A single tryptophan sat on a loop at the edge of a mostly helical site on the flagellar protein FliT from Bacillaceae, the target of this nanobody series. All structures and binding effects described here were computed, and none was measured at the bench.

Target: MMKRIDALHQMHVITNQIARSLEGLKPSMDDNEQSDLDGINHIISRREETIKLLDEALKEEGNDWSPDEQHLLEQLSGLEETIQPKLSELYAAFSDQMRRLQQGKSAAGKYKAHSYTDGAFFDQRK

Starting nanobody: QVQLVESGGGLVQAGGSLRLSCAASGRLFSIYSMGWFRQAPGKERDIVAAIKSFSGSTYYADSVKGRFTISRDNAKNTVYLQMNSLKPEDTAVYYCNAKYFSLSISQNALSWGQGTQVTVSS

The two are predicted to dock like this:
Amino acid sequence: MMKRIDALHQMHVITNQIARSLEGLKPSMDDNEQSDLDGINHIISRREETIKLLDEALKEEGNDWSPDEQHLLEQLSGLEETIQPKLSELYAAFSDQMRRLQQGKSAAGKYKAHSYTDGAFFDQRK
Amino acid sequence: QVQLVESGGGLVQAGGSLRLSCAASGRLFSIYSMGWFRQAPGKERDIVAAIKSFSGSTYYADSVKGRFTISRDNAKNTVYLQMNSLKPEDTAVYYCNAKYFSLSISQNALSWGQGTQVTVSS
């Protein structure tokens, strides 16, 4: 069974992989290949598996986070906030694609950017 | 996945107070940043207040500063919004939200509660 600290380290590695992959995308989601966008979504899915392992570790080890673990979680939270704008655009692009396919329309349209400014917690600090 | 249940809404006269609660499920509550949002009829959902995990840093929209206080109790998996000096313009459905990690497309949903109605009469 994976330990709490090991799950957090794995999450840190995967989150950095997501960040680097997002940095490699062209500014407009329409200009990126679908395989690149699918690849990032797959990496996010691997992190979801690690979150389940973290939940299981909490069941075995308890939920009293050590100072090192708290530091990792704060780093993860900050990194997630930094990448959130590009993630929002990615989600909007996939959502538009799925909606157009369900309606039987041509897939020649462009992806719609999704704004997180109305729902983002930490973008509101000034 | 976290499930959220808001409570504590109701009808109150202007100048009155209400305390909203948001109960959260799961062992990961303490790592989530939590927020309160509100949506008046025909308007978009707006942030009201937020509280970060661990640091406890808070944010308040300008329209509620000094009147509303967000707090959390990790032992009870609950976040609170104390609303004082209520005004008719505070009338809305109030939602809590948990945010920490983005999910894949197949799992992507912001964790929202069902909402609790707050009605402030003049």

Numbering runs sequentially along each chain and follows no antibody scheme. Substitutions were always made in the nanobody, and the contact partners named belong to FliT. Each design was built on and compared with the incumbent, the best design up to that point.

## Design 1

Ala109→Phe with Leu110→Asp was predicted to weaken binding. Neither original CDR3 residue had a steady contact with FliT, and the variant could not be placed reliably, so the contacts offered no explanation. The starting nanobody remained the incumbent.

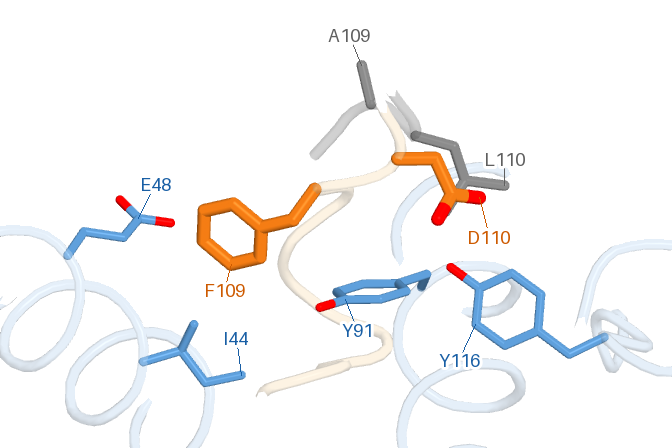
Ala109→Phe and Leu110→Asp on the earlier pose with target Ile44, Glu48 and Tyr91; old side chains are gray, new ones orange and target residues blue. These views use one predicted model apiece and draw its polar contacts as dashes; some don't hold up in repeat predictions, and the text doesn't count them.

## Design 2

With Ser55→Leu and Ser102→Ile, predicted binding was much weaker, and both were discarded. No dependable pose emerged. Ser55 had made no lasting contact, but the hydroxyl of CDR3 Ser102 had hydrogen-bonded to target Glu80 and Gln84, which isoleucine's hydrocarbon side chain cannot do.

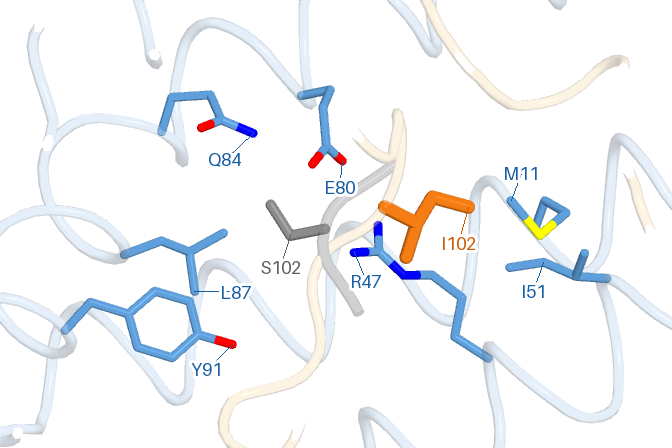
Ser102→Ile with target Arg47, Glu80 and Gln84.

## Design 3

Tyr59→Phe and Phe101→Glu were predicted to impair binding severely and were dropped. Tyr59 had rested against target Gln124, while CDR3 Phe101 had nestled among Met11, Arg47, Ile51 and Leu76. The new pose was uncertain, but a carboxylate probably suited that largely nonpolar pocket poorly.

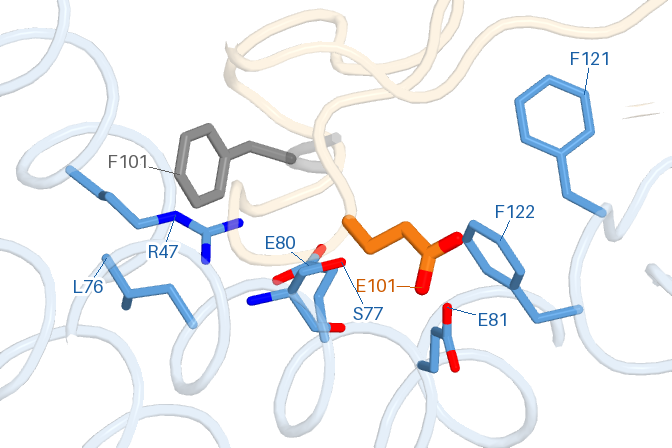
Phe101→Glu on the earlier pose with target Arg47, Leu76 and Glu80.

## Design 4

Phe54→Gly, Ala109→Phe and Leu110→Asp together were predicted to strengthen binding, giving a new incumbent. CDR2 Phe54 had lain against target Trp65, Gln70, Leu73 and Glu74, a patch that glycine only grazed. The nanobody shifted, bringing Phe109 against target Gln84 and Phe101 against Glu80, while Asp110 had no steady partner.

Only Gly54 separated this design from design 1, so it made the difference in that background. Despite its contacts, the ring at 54 may have held the nanobody in a less favorable position.

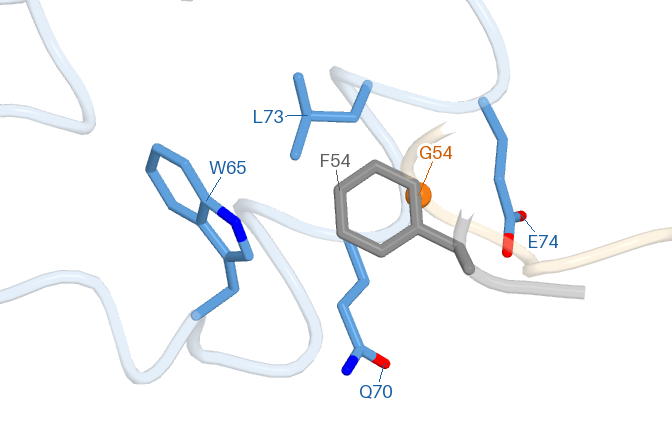
Phe54→Gly with target Trp65, Gln70, Leu73 and Glu74.

## Design 5

The combination of Ser30→Asp, Ser33→Asn and Leu103→Trp was predicted to be deleterious and was not kept. In CDR1, Asp30 added a hydrogen bond to target Asn63, and Asn33 added one to Ser77. Trp103 stayed against Glu48 but traded Arg47 for Ile51. The pose moved and binder Ile31 lost target Trp65, so the new bonds may have come at the expense of fit.

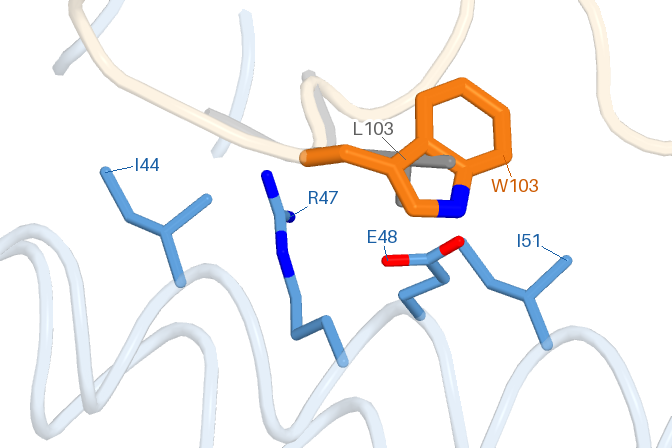
Leu103→Trp with target Arg47, Glu48 and Ile51.

## Design 6

Predicted binding was weaker after Ile31→Leu, Ile105→Leu and Asn108→Asp, and the incumbent stood. In a shifted pose, Leu105 left target Ile40 and reached Ile44, Leu90 and Phe94, while Asp108 settled against Tyr91. Ile31 had touched target Leu54, Trp65 and Leu73, but Leu31 retained only Leu54. That loss of nonpolar packing possibly outweighed the CDR3 gains.

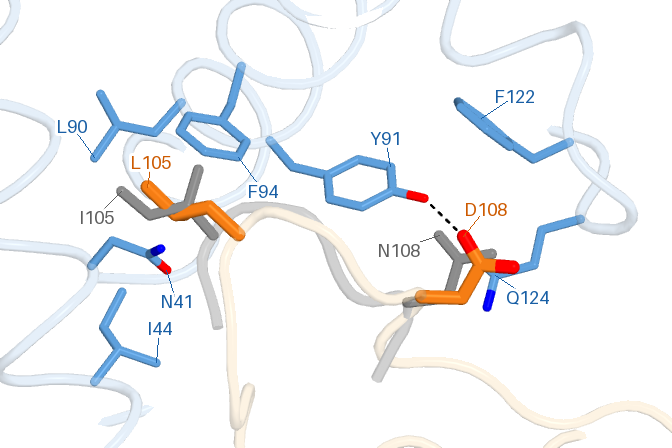
Ile105→Leu and Asn108→Asp with target Asn41, Tyr91 and Phe94.

## Design 7

Phe29→Tyr and Ser53→Ile were predicted to improve binding, and this design became the incumbent. CDR1 Phe29 had lacked a steady partner, whereas Tyr29 hydrogen-bonded to target Glu48 and lay along target Ile51, Lys52 and Asp55. Position 53 remained marginal, brushing Trp65 instead of Ser77.

As the pose changed, binder Tyr32 met target Ser77 and Glu80, and binder Lys52 formed a salt bridge with Glu74. Binder Arg27 gave up its bridge to Asp55. The benefit may have come from this wider rearrangement as much as from the new hydroxyl.

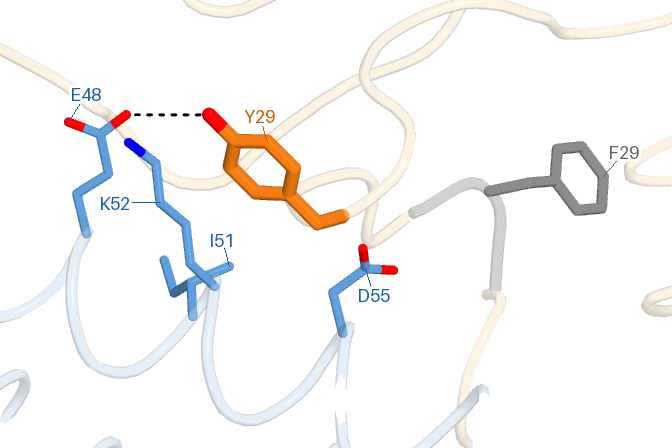
Phe29→Tyr, with the old binder laid onto the new pose, beside target Glu48, Ile51, Lys52 and Asp55.

## Design 8

Gly54→Ala, Phe101→Thr and Ser106→Ala were predicted to weaken binding greatly, and none was retained. The complex could not be modelled with confidence. Gly54 had only skimmed the target, and Ser106 had touched Tyr91, Phe122 and Gln124. Threonine was probably too small to fill the Phe101 pocket, although the three effects could not be separated.

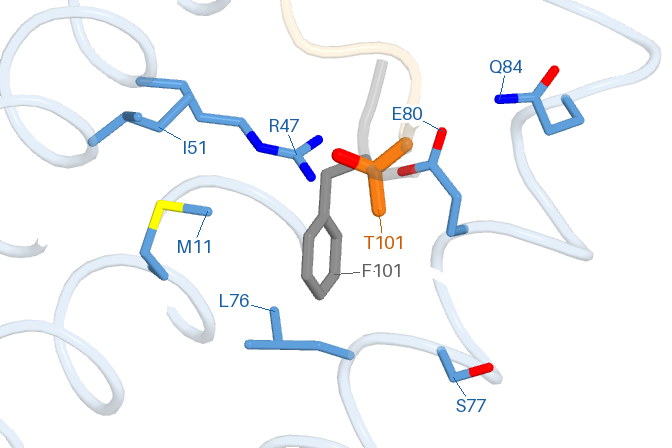
Phe101→Thr with target Met11, Arg47, Ile51 and Leu76.

## Design 9

For Tyr32→His, Lys52→Tyr and Ser102→Asp, predicted binding was far weaker, leaving the incumbent in place. No reliable pose was found. All three original residues had faced the helix carrying target Glu74, Ser77 and Glu80. Tyr52 removed the charge that paired with Glu74, and Asp102 would have put a negative charge beside Glu80, both plausible penalties on an acidic surface.

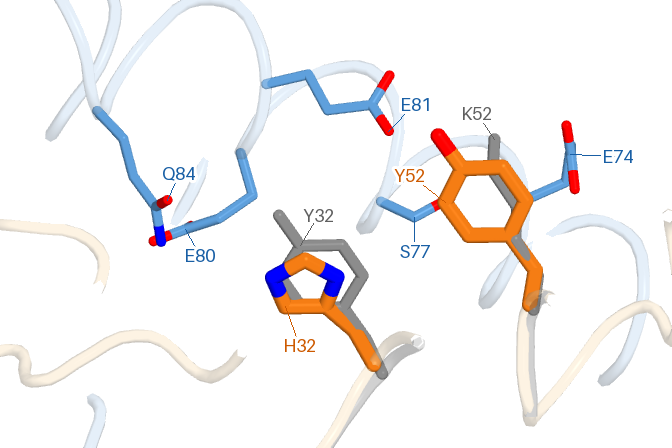
Lys52→Tyr and Tyr32→His on the earlier pose with target Glu74, Ser77 and Glu80.

## Design 10

Tyr29→Phe with Phe101→Pro was predicted to be strongly deleterious and was set aside. Phe29 lost the hydrogen bond to target Glu48 but still lay on Ile51 and Asp55. Of the pocket that had surrounded Phe101, proline reached only Met11, and the nanobody shifted. Emptying the pocket seemed the likelier cause, and proline may also have distorted CDR3.

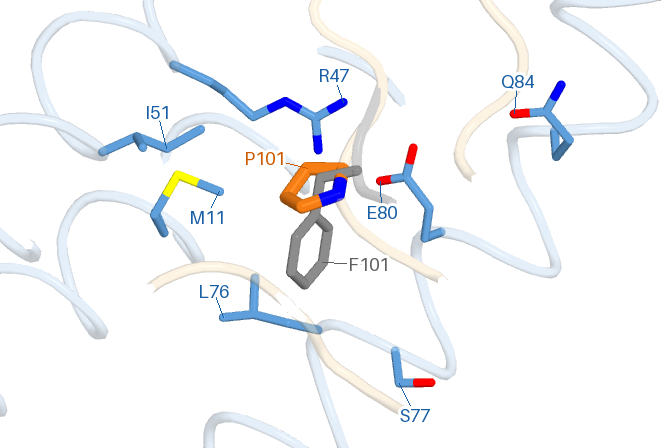
Phe101→Pro with target Met11, Arg47, Ile51 and Leu76.

## Design 11

Gly54→Tyr and Phe109→Ala were predicted to impair binding sharply, so both were dropped. Tyr54 pressed against target Trp65 and Leu73, while Ala109 gave up Leu87 and Ser88 and hardly reached Gln84. The pose moved, breaking hydrogen bonds from binder Lys52 to Ser77 and from binder Ser102 to Glu80. As design 4 had suggested, a ring at 54 may have won local contacts at a cost elsewhere.

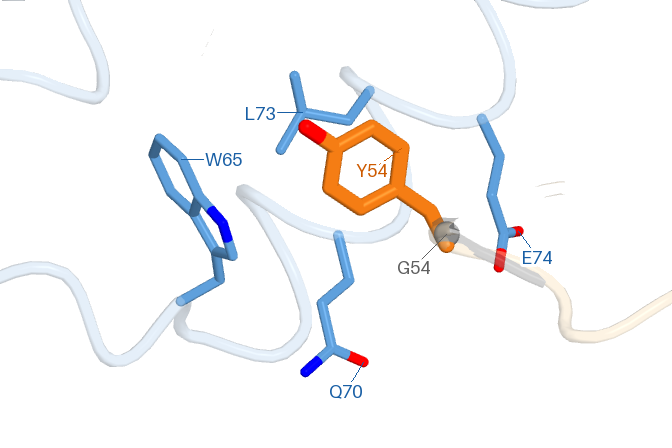
Gly54→Tyr, with the old binder laid onto the new pose, beside target Trp65 and Leu73.

## Design 12

Predicted binding was weaker with Tyr29→Phe, Tyr32→Arg and Ser106→Gly, which were not carried forward. Phe29 exchanged the bond to target Glu48 for broad nonpolar contact that included Leu8, Trp65 and Leu73. Arg32 hydrogen-bonded to Gln84 but left Ser77, and Gly106 lost most of serine's contacts. Binder Lys52 also let go of Ser77, so the extra packing may not have repaid the polar losses.

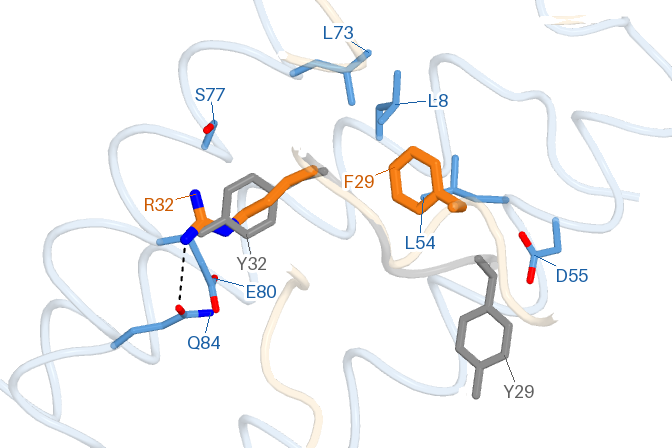
Tyr29→Phe and Tyr32→Arg with target Leu54, Asp55, Glu80 and Gln84.

## Design 13

Ser102→Asn and Phe109→Ala were predicted to weaken binding, and the incumbent was unchanged. Asn102 preserved the backbone hydrogen bonds to target Arg47 and Glu80 and the bond to Gln84, but lost the side-chain bond to Glu80. Ala109 touched Gln84 without reaching Leu87 or Ser88. Either loss could have contributed.

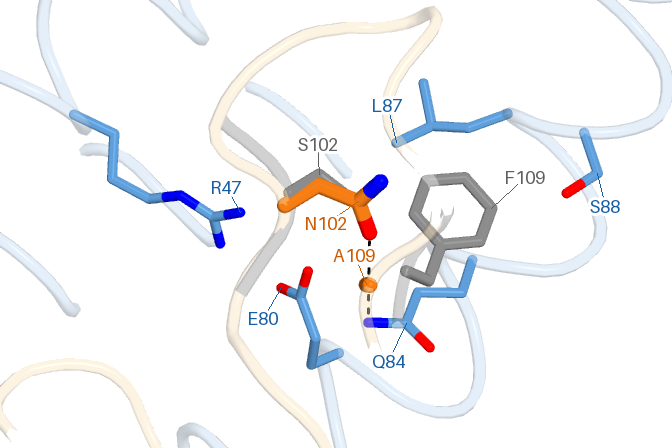
Ser102→Asn and Phe109→Ala with target Glu80, Gln84, Leu87 and Ser88.

## Design 14

Ser30→Val with Leu103→Ile was predicted to be neutral and was not adopted. Valine, like serine, only brushed target Ile51, and isoleucine lay against Glu48 as leucine had. Both positions appeared to tolerate modest changes in shape.

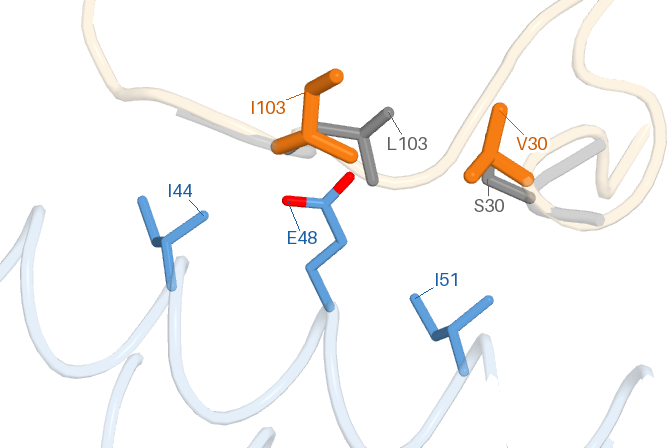
Leu103→Ile and Ser30→Val with target Glu48 and Ile51.

## Design 15

Ser30→Gly, Lys52→Gly and Ser102→Tyr made predicted binding much weaker and were discarded. The variant had no trustworthy pose. Ser30 had made little contact, but Gly52 could not pair with target Glu74, and tyrosine was probably too bulky for serine's place among Arg47, Glu80 and Gln84.

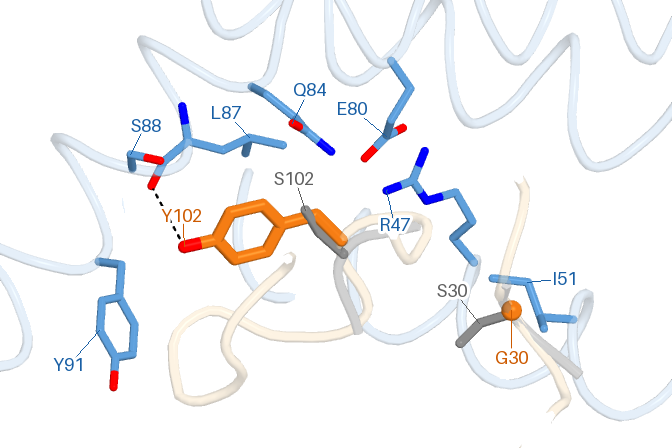
Ser102→Tyr and Ser30→Gly with target Arg47, Glu80 and Gln84.

## Design 16

Tyr29→Ser and Ile105→Ser were predicted to be beneficial, and both were kept. Ser29 gave up target Glu48 but touched Leu54 and hydrogen-bonded to Asp55 through both side chain and backbone. Ser105 shed isoleucine's nonpolar contacts, kept the backbone bond to Asn41 and added one to Tyr91. Binder Ser104 gained a bond to the backbone of target Asn41. The smaller side chains may have let both loops approach closely enough for these bonds.

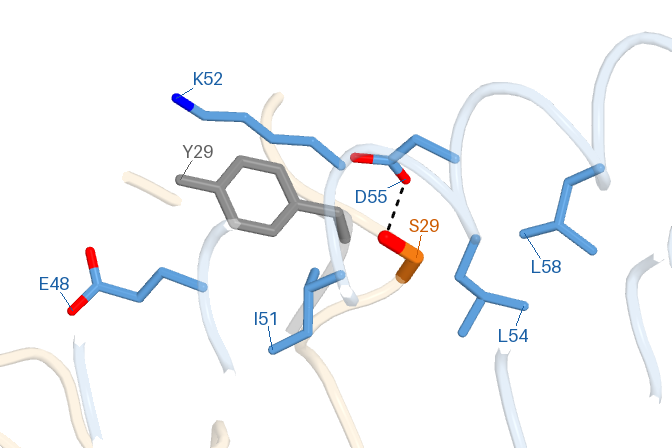
Tyr29→Ser with target Glu48, Leu54 and Asp55.

## What the predictions favor on FliT

Design 16 was the best overall, with a confidently modelled interface and far stronger predicted binding than the start. It carried Phe29→Ser, Ser53→Ile, Phe54→Gly, Ile105→Ser, Ala109→Phe and Leu110→Asp.

Final nanobody: QVQLVESGGGLVQAGGSLRLSCAASGRLSSIYSMGWFRQAPGKERDIVAAIKIGSGSTYYADSVKGRFTISRDNAKNTVYLQMNSLKPEDTAVYYCNAKYFSLSSSQNFDSWGQGTQVTVSS

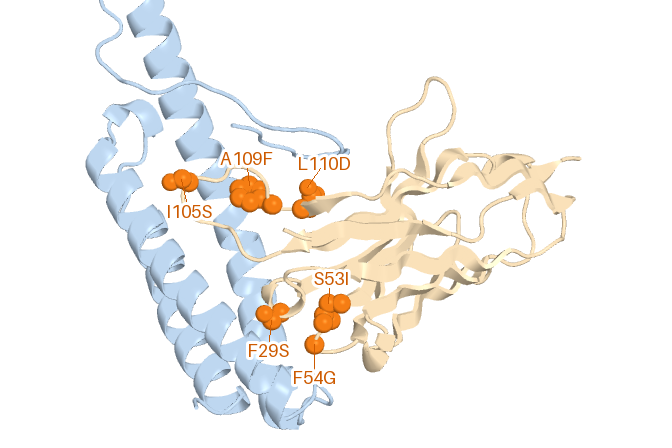
The final complex, with FliT pale blue, the nanobody pale orange and side chains that differ from the start as orange spheres.

Substitutions came in groups, so most single-position preferences remain inferences. The predictions favored a CDR3 anchored by Phe101 in the pocket of target Met11, Arg47, Ile51 and Leu76, with small, polar Ser102 bonding to Glu80 and Gln84. Every design that replaced either fared worse.

Around that core, they favored binder Lys52 against target Glu74 and Glu81, Tyr32 over Ser77 and Glu80, and Phe109 over Gln84 and Ser88. Serines suited binder position 29, beside target Asp55, and positions 104 and 105, near Asn41. Glycine was preferred at binder position 54.

The changes to avoid were an aromatic ring at 54, a small or charged residue at 101, bulk or negative charge at 102, and loss of the positive charge at 52. Added local contacts were a poor guide when they came with lost contacts elsewhere.